The target was the ribonuclease VapC from Mesorhizobium: MSLFIDASAVVALLRPEPTAGELAARMDAHGGPFFISAIVRFETAMALARSKTPLPSPIQPAAVAKANAAVDRFVQDLGIGEVLISAEVGRLAIEAARSYGKGVDSPAQLNMGDCFSYACCKAYNLALLYTGQDFKKTDIG

The starting antibody Fv, numbered sequentially along each chain, was: VH: QVQLQESGPGLVKPSQTLSLTCSFSGFSLDFIFAAIGWIRQPSGKGLEWLAYISSDDKKAYNPSLKSRLTISKDTSKNQVSLKITSVTAADTAVYFCARLVQGFFNYWGQGTLVTVSS VL: DIQMTQSTSSLSASVGDRVTITCRASQRINNRLAWYQQKPGKAVKLLIYYANMLWSGVPSRFSGSGSGTDYTLTISSLQQEDFATYFCQQAYSSSLTFGQGTKLEIK

Computed backbone of the complex, before any changes:
Amino acid sequence: MSLFIDASAVVALLRPEPTAGELAARMDAHGGPFFISAIVRFETAMALARSKTPLPSPIQPAAVAKANAAVDRFVQDLGIGEVLISAEVGRLAIEAARSYGKGVDSPAQLNMGDCFSYACCKAYNLALLYTGQDFKKTDIG
Amino acid sequence: QVQLQESGPGLVKPSQTLSLTCSFSGFSLDFIFAAIGWIRQPSGKGLEWLAYISSDDKKAYNPSLKSRLTISKDTSKNQVSLKITSVTAADTAVYFCARLVQGFFNYWGQGTLVTVSS
Amino acid sequence: DIQMTQSTSSLSASVGDRVTITCRASQRINNRLAWYQQKPGKAVKLLIYYANMLWSGVPSRFSGSGSGTDYTLTISSLQQEDFATYFCQQAYSSSLTFGQGTKLEIK
């Protein structure tokens, strides 16, 4: 089963966070292929740009551009494929929000990005790589 | 933008050590899980993988040649080196370095010919 | 080591032809397979990885298929620049191995 990489894992690899080595080892053991979506790309770029800009300061346009270039390099260096956010993915993301969403106060507490990562895994029959507790209370965690 | 260039001696005498250097640009071995490998091709023959080294210094060698091979990196110079000891005429080949992604070689150098001759 | 066999060492074909090149592994390799193109005087190019994924910048006339032990590279409409030698390679084990190559020549 191919592996979808959630933004939480991509951010952890690129900052890097202390868990980066373990995530890399899990990717090596899996052997790929690896996928992201446009939502993962967007969330990762914004998270990287924010990490260089302490609140409450606004993120600078140049920081966003630099963060996007880092995501591009990551995708190219690892041969990561991109899956489409289709209408089916959109419907499945709404179902994820109903079952696991923060908005319905589910114990899983998935935000919008999480719901789309969940939906991509269901639509394309992919396993999920993530960090933290985000997906543990879902059927794919 | 990714570029790799091999350099080597051209001619090596039997029983000596062959030293090869791969100089690269457009990526860094200290940034993410990139790796560099070496592949050789005797004239008119197929490709033979020799070794690779990753950014976290993990190394792998072709088992049939492992006792004669040493791979190393110099991250500050963006270089990877390969040494092959006790060379014979069977080591005459074009030597390529290439970037490895998930076990696949996505960018290759042009190759450098090494001839082992008395 | 996993042996990779390309049973055909050379093929003759004409521009516009559909060409298939086959590769067999000595054991199952879980689609951990790549195809490469080599031309004299030029750097080797990756065409296909994970058996069927097209590498960036590779023309869509190239495609890969297969599973288990049997894999195929297809060129749907051969172009003048496609005359080259093609190698398969497995990445299932840490001991990477290539097929012997298939030379595609102009008829």

Every structure and binding outcome here came from computation, and nothing was measured.

## Variant 1: VL Arg32→His

Let's begin in CDR-L1, with VL Arg32→His. The arginine hydrogen-bonded to the backbone of target His30 and Gly31 and rested against that glycine. What the swap did, basically, was reduce predicted binding. The histidine could not be placed with confidence, though it was plausibly too short to reach that backbone. The starting design remained our baseline, meaning the best design so far.

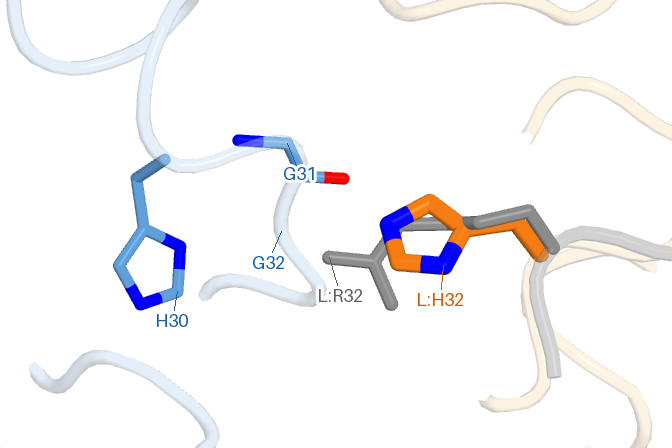
VL Arg32→His beside target His30, Gly31 and Gly32, with the old side chain gray, the new one orange and the target's residues blue. In every panel, a dashed line is a polar contact in that particular model; the text goes by what most predictions agree on, which may be fewer bonds.

## Variant 2: VH Phe33→Tyr

Over in CDR-H1, VH Phe33→Tyr added a hydroxyl to a ring that lay against target Leu13 and Ala24. This variant was predicted to bind far less tightly than the baseline, and was dropped. The tyrosine's position was uncertain, but a polar group may have been costly to bury against such nonpolar neighbors.

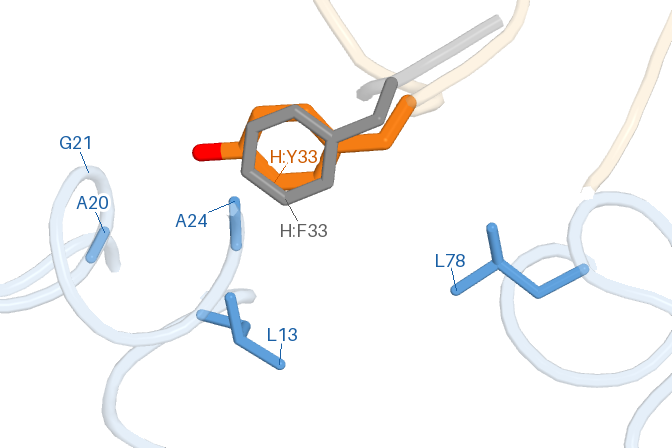
VH Phe33→Tyr, laid onto the earlier design's pose, near target Leu13, Ala24 and Leu78.

## Variant 3: VH Ala34→Leu

Next door, VH Ala34→Leu enlarged a residue with no consistent target contact. Swapped into the baseline, it greatly boosted computed binding, and it was carried forward.

The leucine made no lasting contact either. Elsewhere, VH Phe31 met target Phe74, while VL Arg32 lost its hydrogen bond to target Gly31. Those shifts hardly explained so large a gain; perhaps the leucine braced CDR-H1 from within.

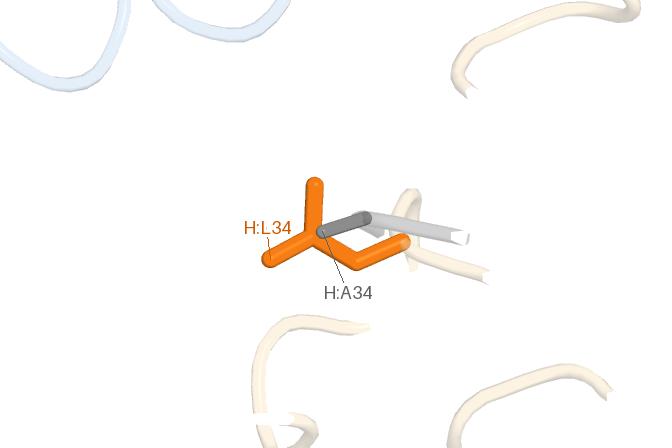
VH Ala34→Leu, with no target residue close enough to be drawn.

## Variant 4: VH Ile32→Thr

In the same loop, VH Ile32→Thr changed a side chain that leaned on target Ala24. The predicted verdict was a severely impaired binder, so isoleucine stayed. Threonine still touched that alanine, and VL Arg32 even regained its bond to target Gly31. Presumably the smaller, more polar residue covered the helix surface less well, something the contacts alone did not reveal.

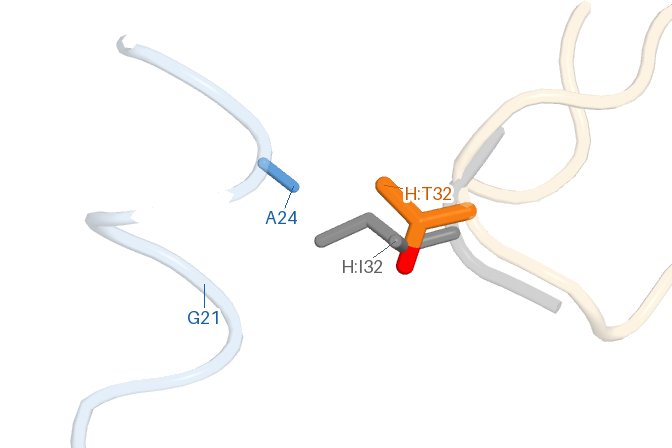
VH Ile32→Thr beside target Gly21 and Ala24.

## Variant 5: VH Phe33→Val

VH Phe33→Val replaced a ring that by now touched target Leu13, Ala24, Met27 and Leu78. What this did was cut modelled binding sharply, and the baseline stood. Valine reached only Ala24 and Leu78 on the target. Although VH Arg99 gained packing against target Asp77, the short valine probably left the hydrophobic patch underfilled.

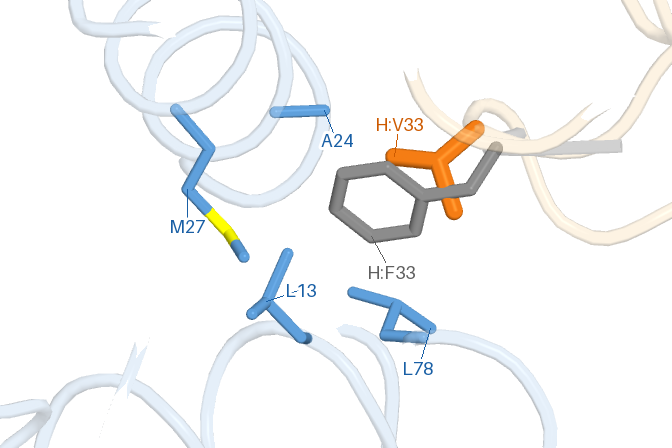
VH Phe33→Val among target Leu13, Ala24, Met27 and Leu78.

## Variant 6: VH Asn106→Gln

Now to CDR-H3, where VH Asn106→Gln lengthened a side chain that only grazed target Asp77. The variant was expected to bind more tightly than the baseline, and took its place.

Glutamine hydrogen-bonded to that aspartate's backbone, so the extra methylene seemingly brought the amide within reach. VH Gln102 also gained a hydrogen bond to target Asp28, as did VL Arg32 to target Gly31, while VL Trp55 came away from target Gly79.

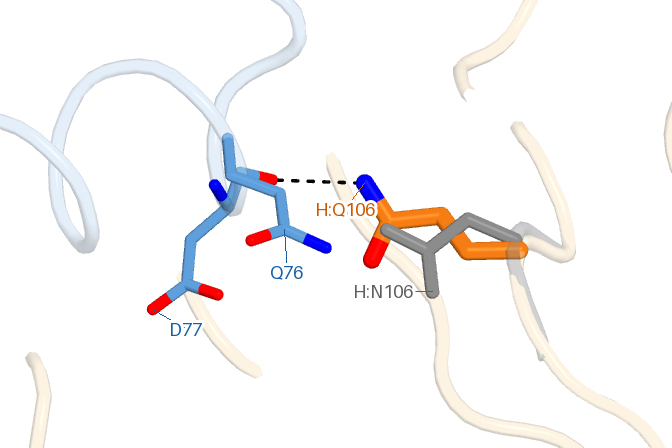
VH Asn106→Gln beside target Gln76 and Asp77.

## Variant 7: VH Gln106→Val

VH Gln106→Val exchanged that glutamine, bonded to the backbone of target Asp77, for a branched hydrocarbon. Put into the baseline, the swap impaired predicted binding and was discarded. Valine held no stable target contact. VH Gln102 settled against target Gly31 and VL Trp55 against target Gly79, but apparently that could not repay the lost hydrogen bond.

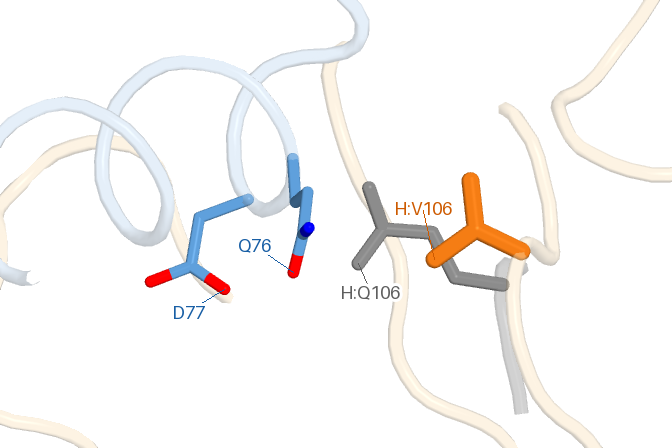
VH Gln106→Val beside target Gln76 and Asp77.

## Variant 8: VH Phe33→Leu and VH Ser54→Lys

Here two swaps came together, VH Phe33→Leu and VH Ser54→Lys. The phenylalanine sat against target Leu13, Ala24, Met27 and Leu78; the serine, in CDR-H2, had no regular partner on the target. The computed verdict was an improved binder, and both swaps joined the baseline.

On the target, leucine gave up Leu13, kept the others and added Asp28 and Phe34. Lysine formed a salt bridge with that same Asp28, and VH Gln102 picked up target Gly31. A better hydrophobic fit, the charge pair or both could have helped, since neither swap was tested alone.

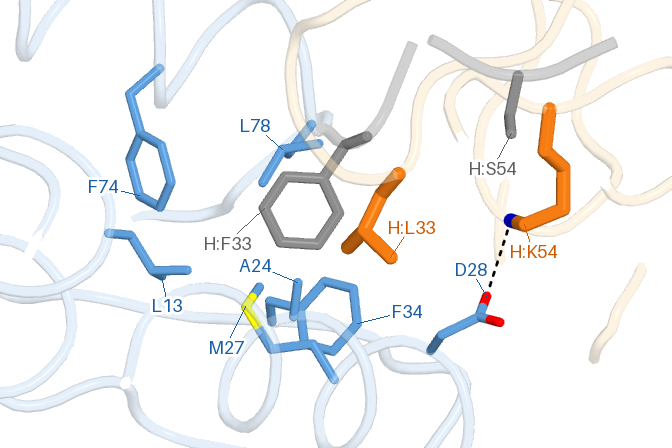
VH Phe33→Leu and VH Ser54→Lys near target Leu13, Ala24, Met27, Asp28, Phe34 and Leu78.

## Variant 9: VH Gln106→Asp

VH Gln106→Asp put an acid where glutamine bonded to the backbone of target Asp77. What that did, basically, was weaken predicted binding drastically, so glutamine stayed. The new aspartate only brushed its target counterpart. It could not donate a hydrogen bond, and the like charges probably repelled. Farther off, VH Leu33 lost target Asp28, and both VH Gln102 and VL Arg32 lost interactions with target Gly31.

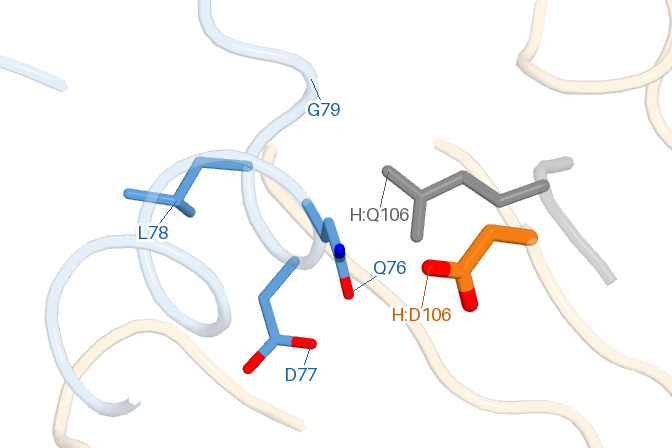
VH Gln106→Asp near target Gln76, Asp77, Leu78 and Gly79.

## Variant 10: VL Met53→Leu

In CDR-L2, VL Met53→Leu altered a residue lying across target Pro33 and Phe35. This variant was predicted to bind about as well as the baseline, which was kept. Leucine retained only the proline contact, while VL Trp55 returned to target Gly79. Perhaps those changes offset each other, or the phenylalanine contact mattered little.

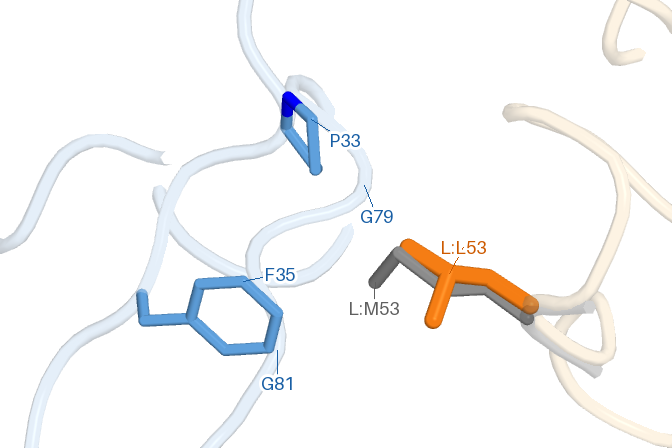
VL Met53→Leu near target Pro33, Phe35, Gly79 and Gly81.

## Variant 11: VH Phe27→Tyr and VL Met53→Trp

This variant combined VH Phe27→Tyr, at a CDR-H1 position skimming target Arg73, with VL Met53→Trp, over target Pro33 and Phe35. Swapped into the baseline, the pair badly impaired modelled binding, and neither was retained.

Tyrosine made no persistent target contact. Tryptophan kept methionine's partners and added target Ile80 and Gly81, while VH Leu33 lost target Asp28. Despite touching more, the bulky ring may have nudged the binder out of position, though this variant alone could not separate the swaps.

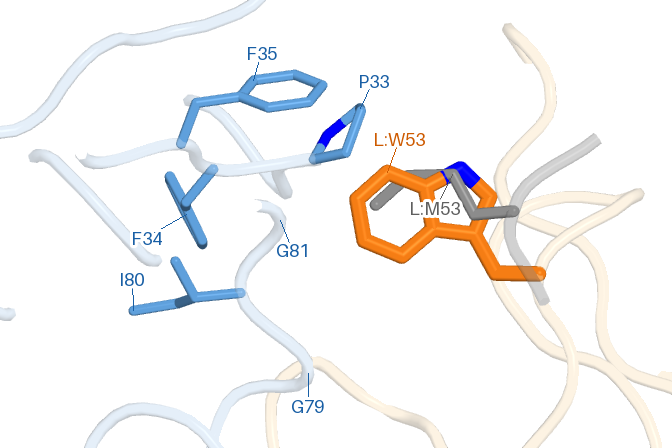
VL Met53→Trp near target Pro33, Phe35, Ile80 and Gly81.

## Variant 12: VH Gln102→Arg and VH Gln106→Asn

Back in CDR-H3, VH Gln102→Arg came with VH Gln106→Asn. The first glutamine hydrogen-bonded to target Asp28 and touched target Gly31; the second held the backbone of target Asp77. The predicted verdict was an impaired binder, so both glutamines stayed.

Arginine bonded to the target backbone at Met27, His30 and Gly32 and lay against Phe34, but asparagine scarcely reached target Asp77. VL Arg32 and VL Tyr50 lost bonds to target Gly32 and Gly31, respectively, while VL Trp55 regained target Gly79. Asparagine had already trailed glutamine here, so the arginine's own effect remained unclear.

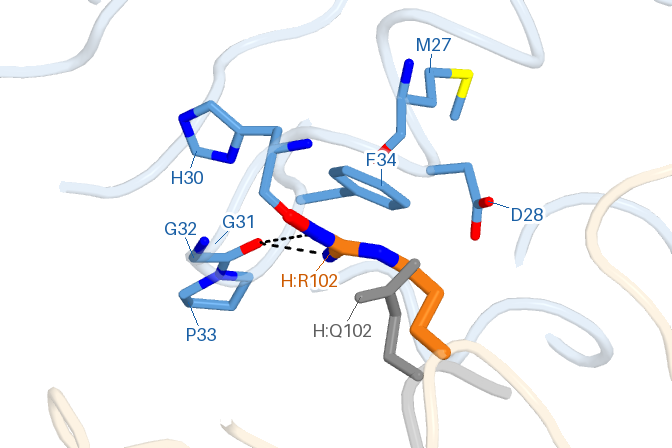
VH Gln102→Arg near target Met27, Asp28, His30, Gly31, Gly32 and Phe34.

## Variant 13: VL Tyr49→Leu

VL Tyr49→Leu changed a framework residue that covered target Gly79 and hydrogen-bonded to its backbone. What the swap did was lower computed binding, and tyrosine stayed. Leucine hardly met the glycine, VL Met53 lost target Phe35, and VH Leu33 lost target Asp28. Both the ring's reach and its hydroxyl probably mattered against this exposed backbone.

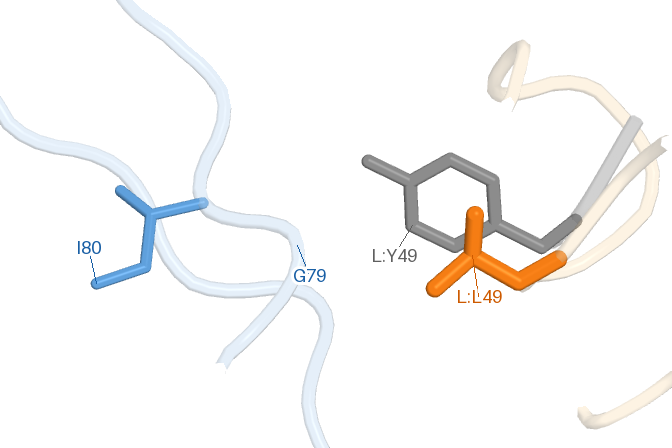
VL Tyr49→Leu beside target Gly79 and Ile80.

## Variant 14: VH Phe27→Tyr

VH Phe27→Tyr then appeared on its own, at the ring that lightly touched target Arg73. The variant was expected to bind about as well as the baseline, which stayed unchanged. Tyrosine again found no steady target partner, so little was probably at stake. That pointed to VL Met53→Trp as the likely source of the earlier pair's large loss.

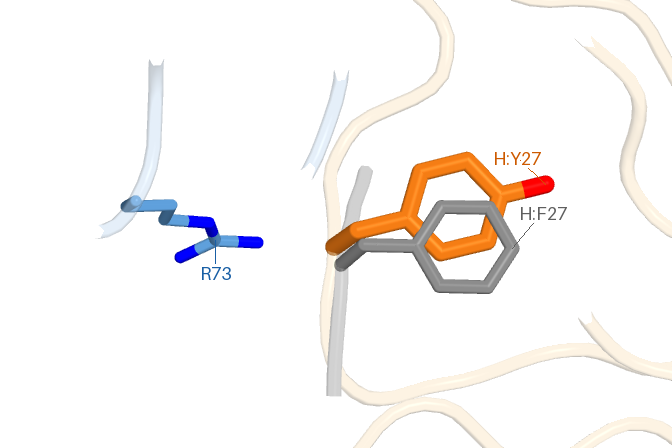
VH Phe27→Tyr beside target Arg73.

## What the predictions favored

The best design overall carried VH Phe33→Leu, Ala34→Leu, Ser54→Lys and Asn106→Gln. Its interface was confidently modelled, and it was predicted to bind far better than the start.

Its sequence was: VH: QVQLQESGPGLVKPSQTLSLTCSFSGFSLDFILLAIGWIRQPSGKGLEWLAYIKSDDKKAYNPSLKSRLTISKDTSKNQVSLKITSVTAADTAVYFCARLVQGFFQYWGQGTLVTVSS VL: DIQMTQSTSSLSASVGDRVTITCRASQRINNRLAWYQQKPGKAVKLLIYYANMLWSGVPSRFSGSGSGTDYTLTISSLQQEDFATYFCQQAYSSSLTFGQGTKLEIK

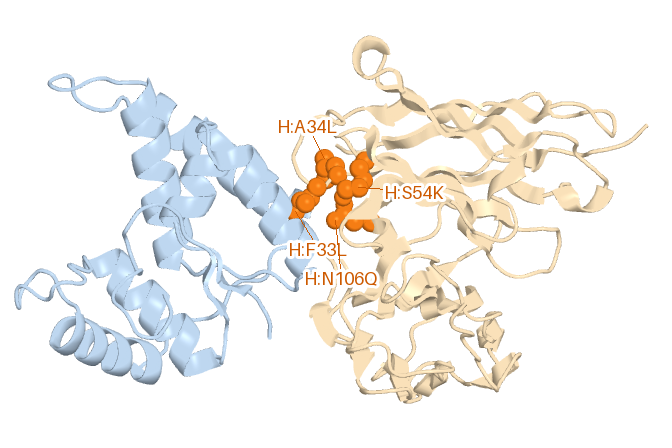
The whole final complex, with the target pale blue, the binder pale orange and the side chains that differ from the start as orange spheres.

So what did this target want? Against its helices, the predictions favored substantial nonpolar side chains: VH Ile32 on target Ala24, VH Leu33 across the patch around target Met27 and Leu78, and VH Phe31 and Val101 on that same Leu78. Leucine at VH 34 helped greatly, apparently indirectly.

Around that patch, they favored positive charges and amides facing the target's acids. VH Lys54 and Gln102 met target Asp28, while VH Arg99 paired with target Asp77 and VH Gln106 reached its backbone. The target's loops suited long hydrogen-bond donors, with VL Arg32 and Tyr50 at target Gly31 and VL Tyr49 at target Gly79. Methionine or leucine served at VL 53, and phenylalanine or tyrosine at VH 27.

The predictions argued against threonine at VH 32, tyrosine or valine at VH 33, shorter and especially acidic residues at VH 106, histidine at VL 32, leucine at VL 49 and, probably, the bulk of tryptophan at VL 53.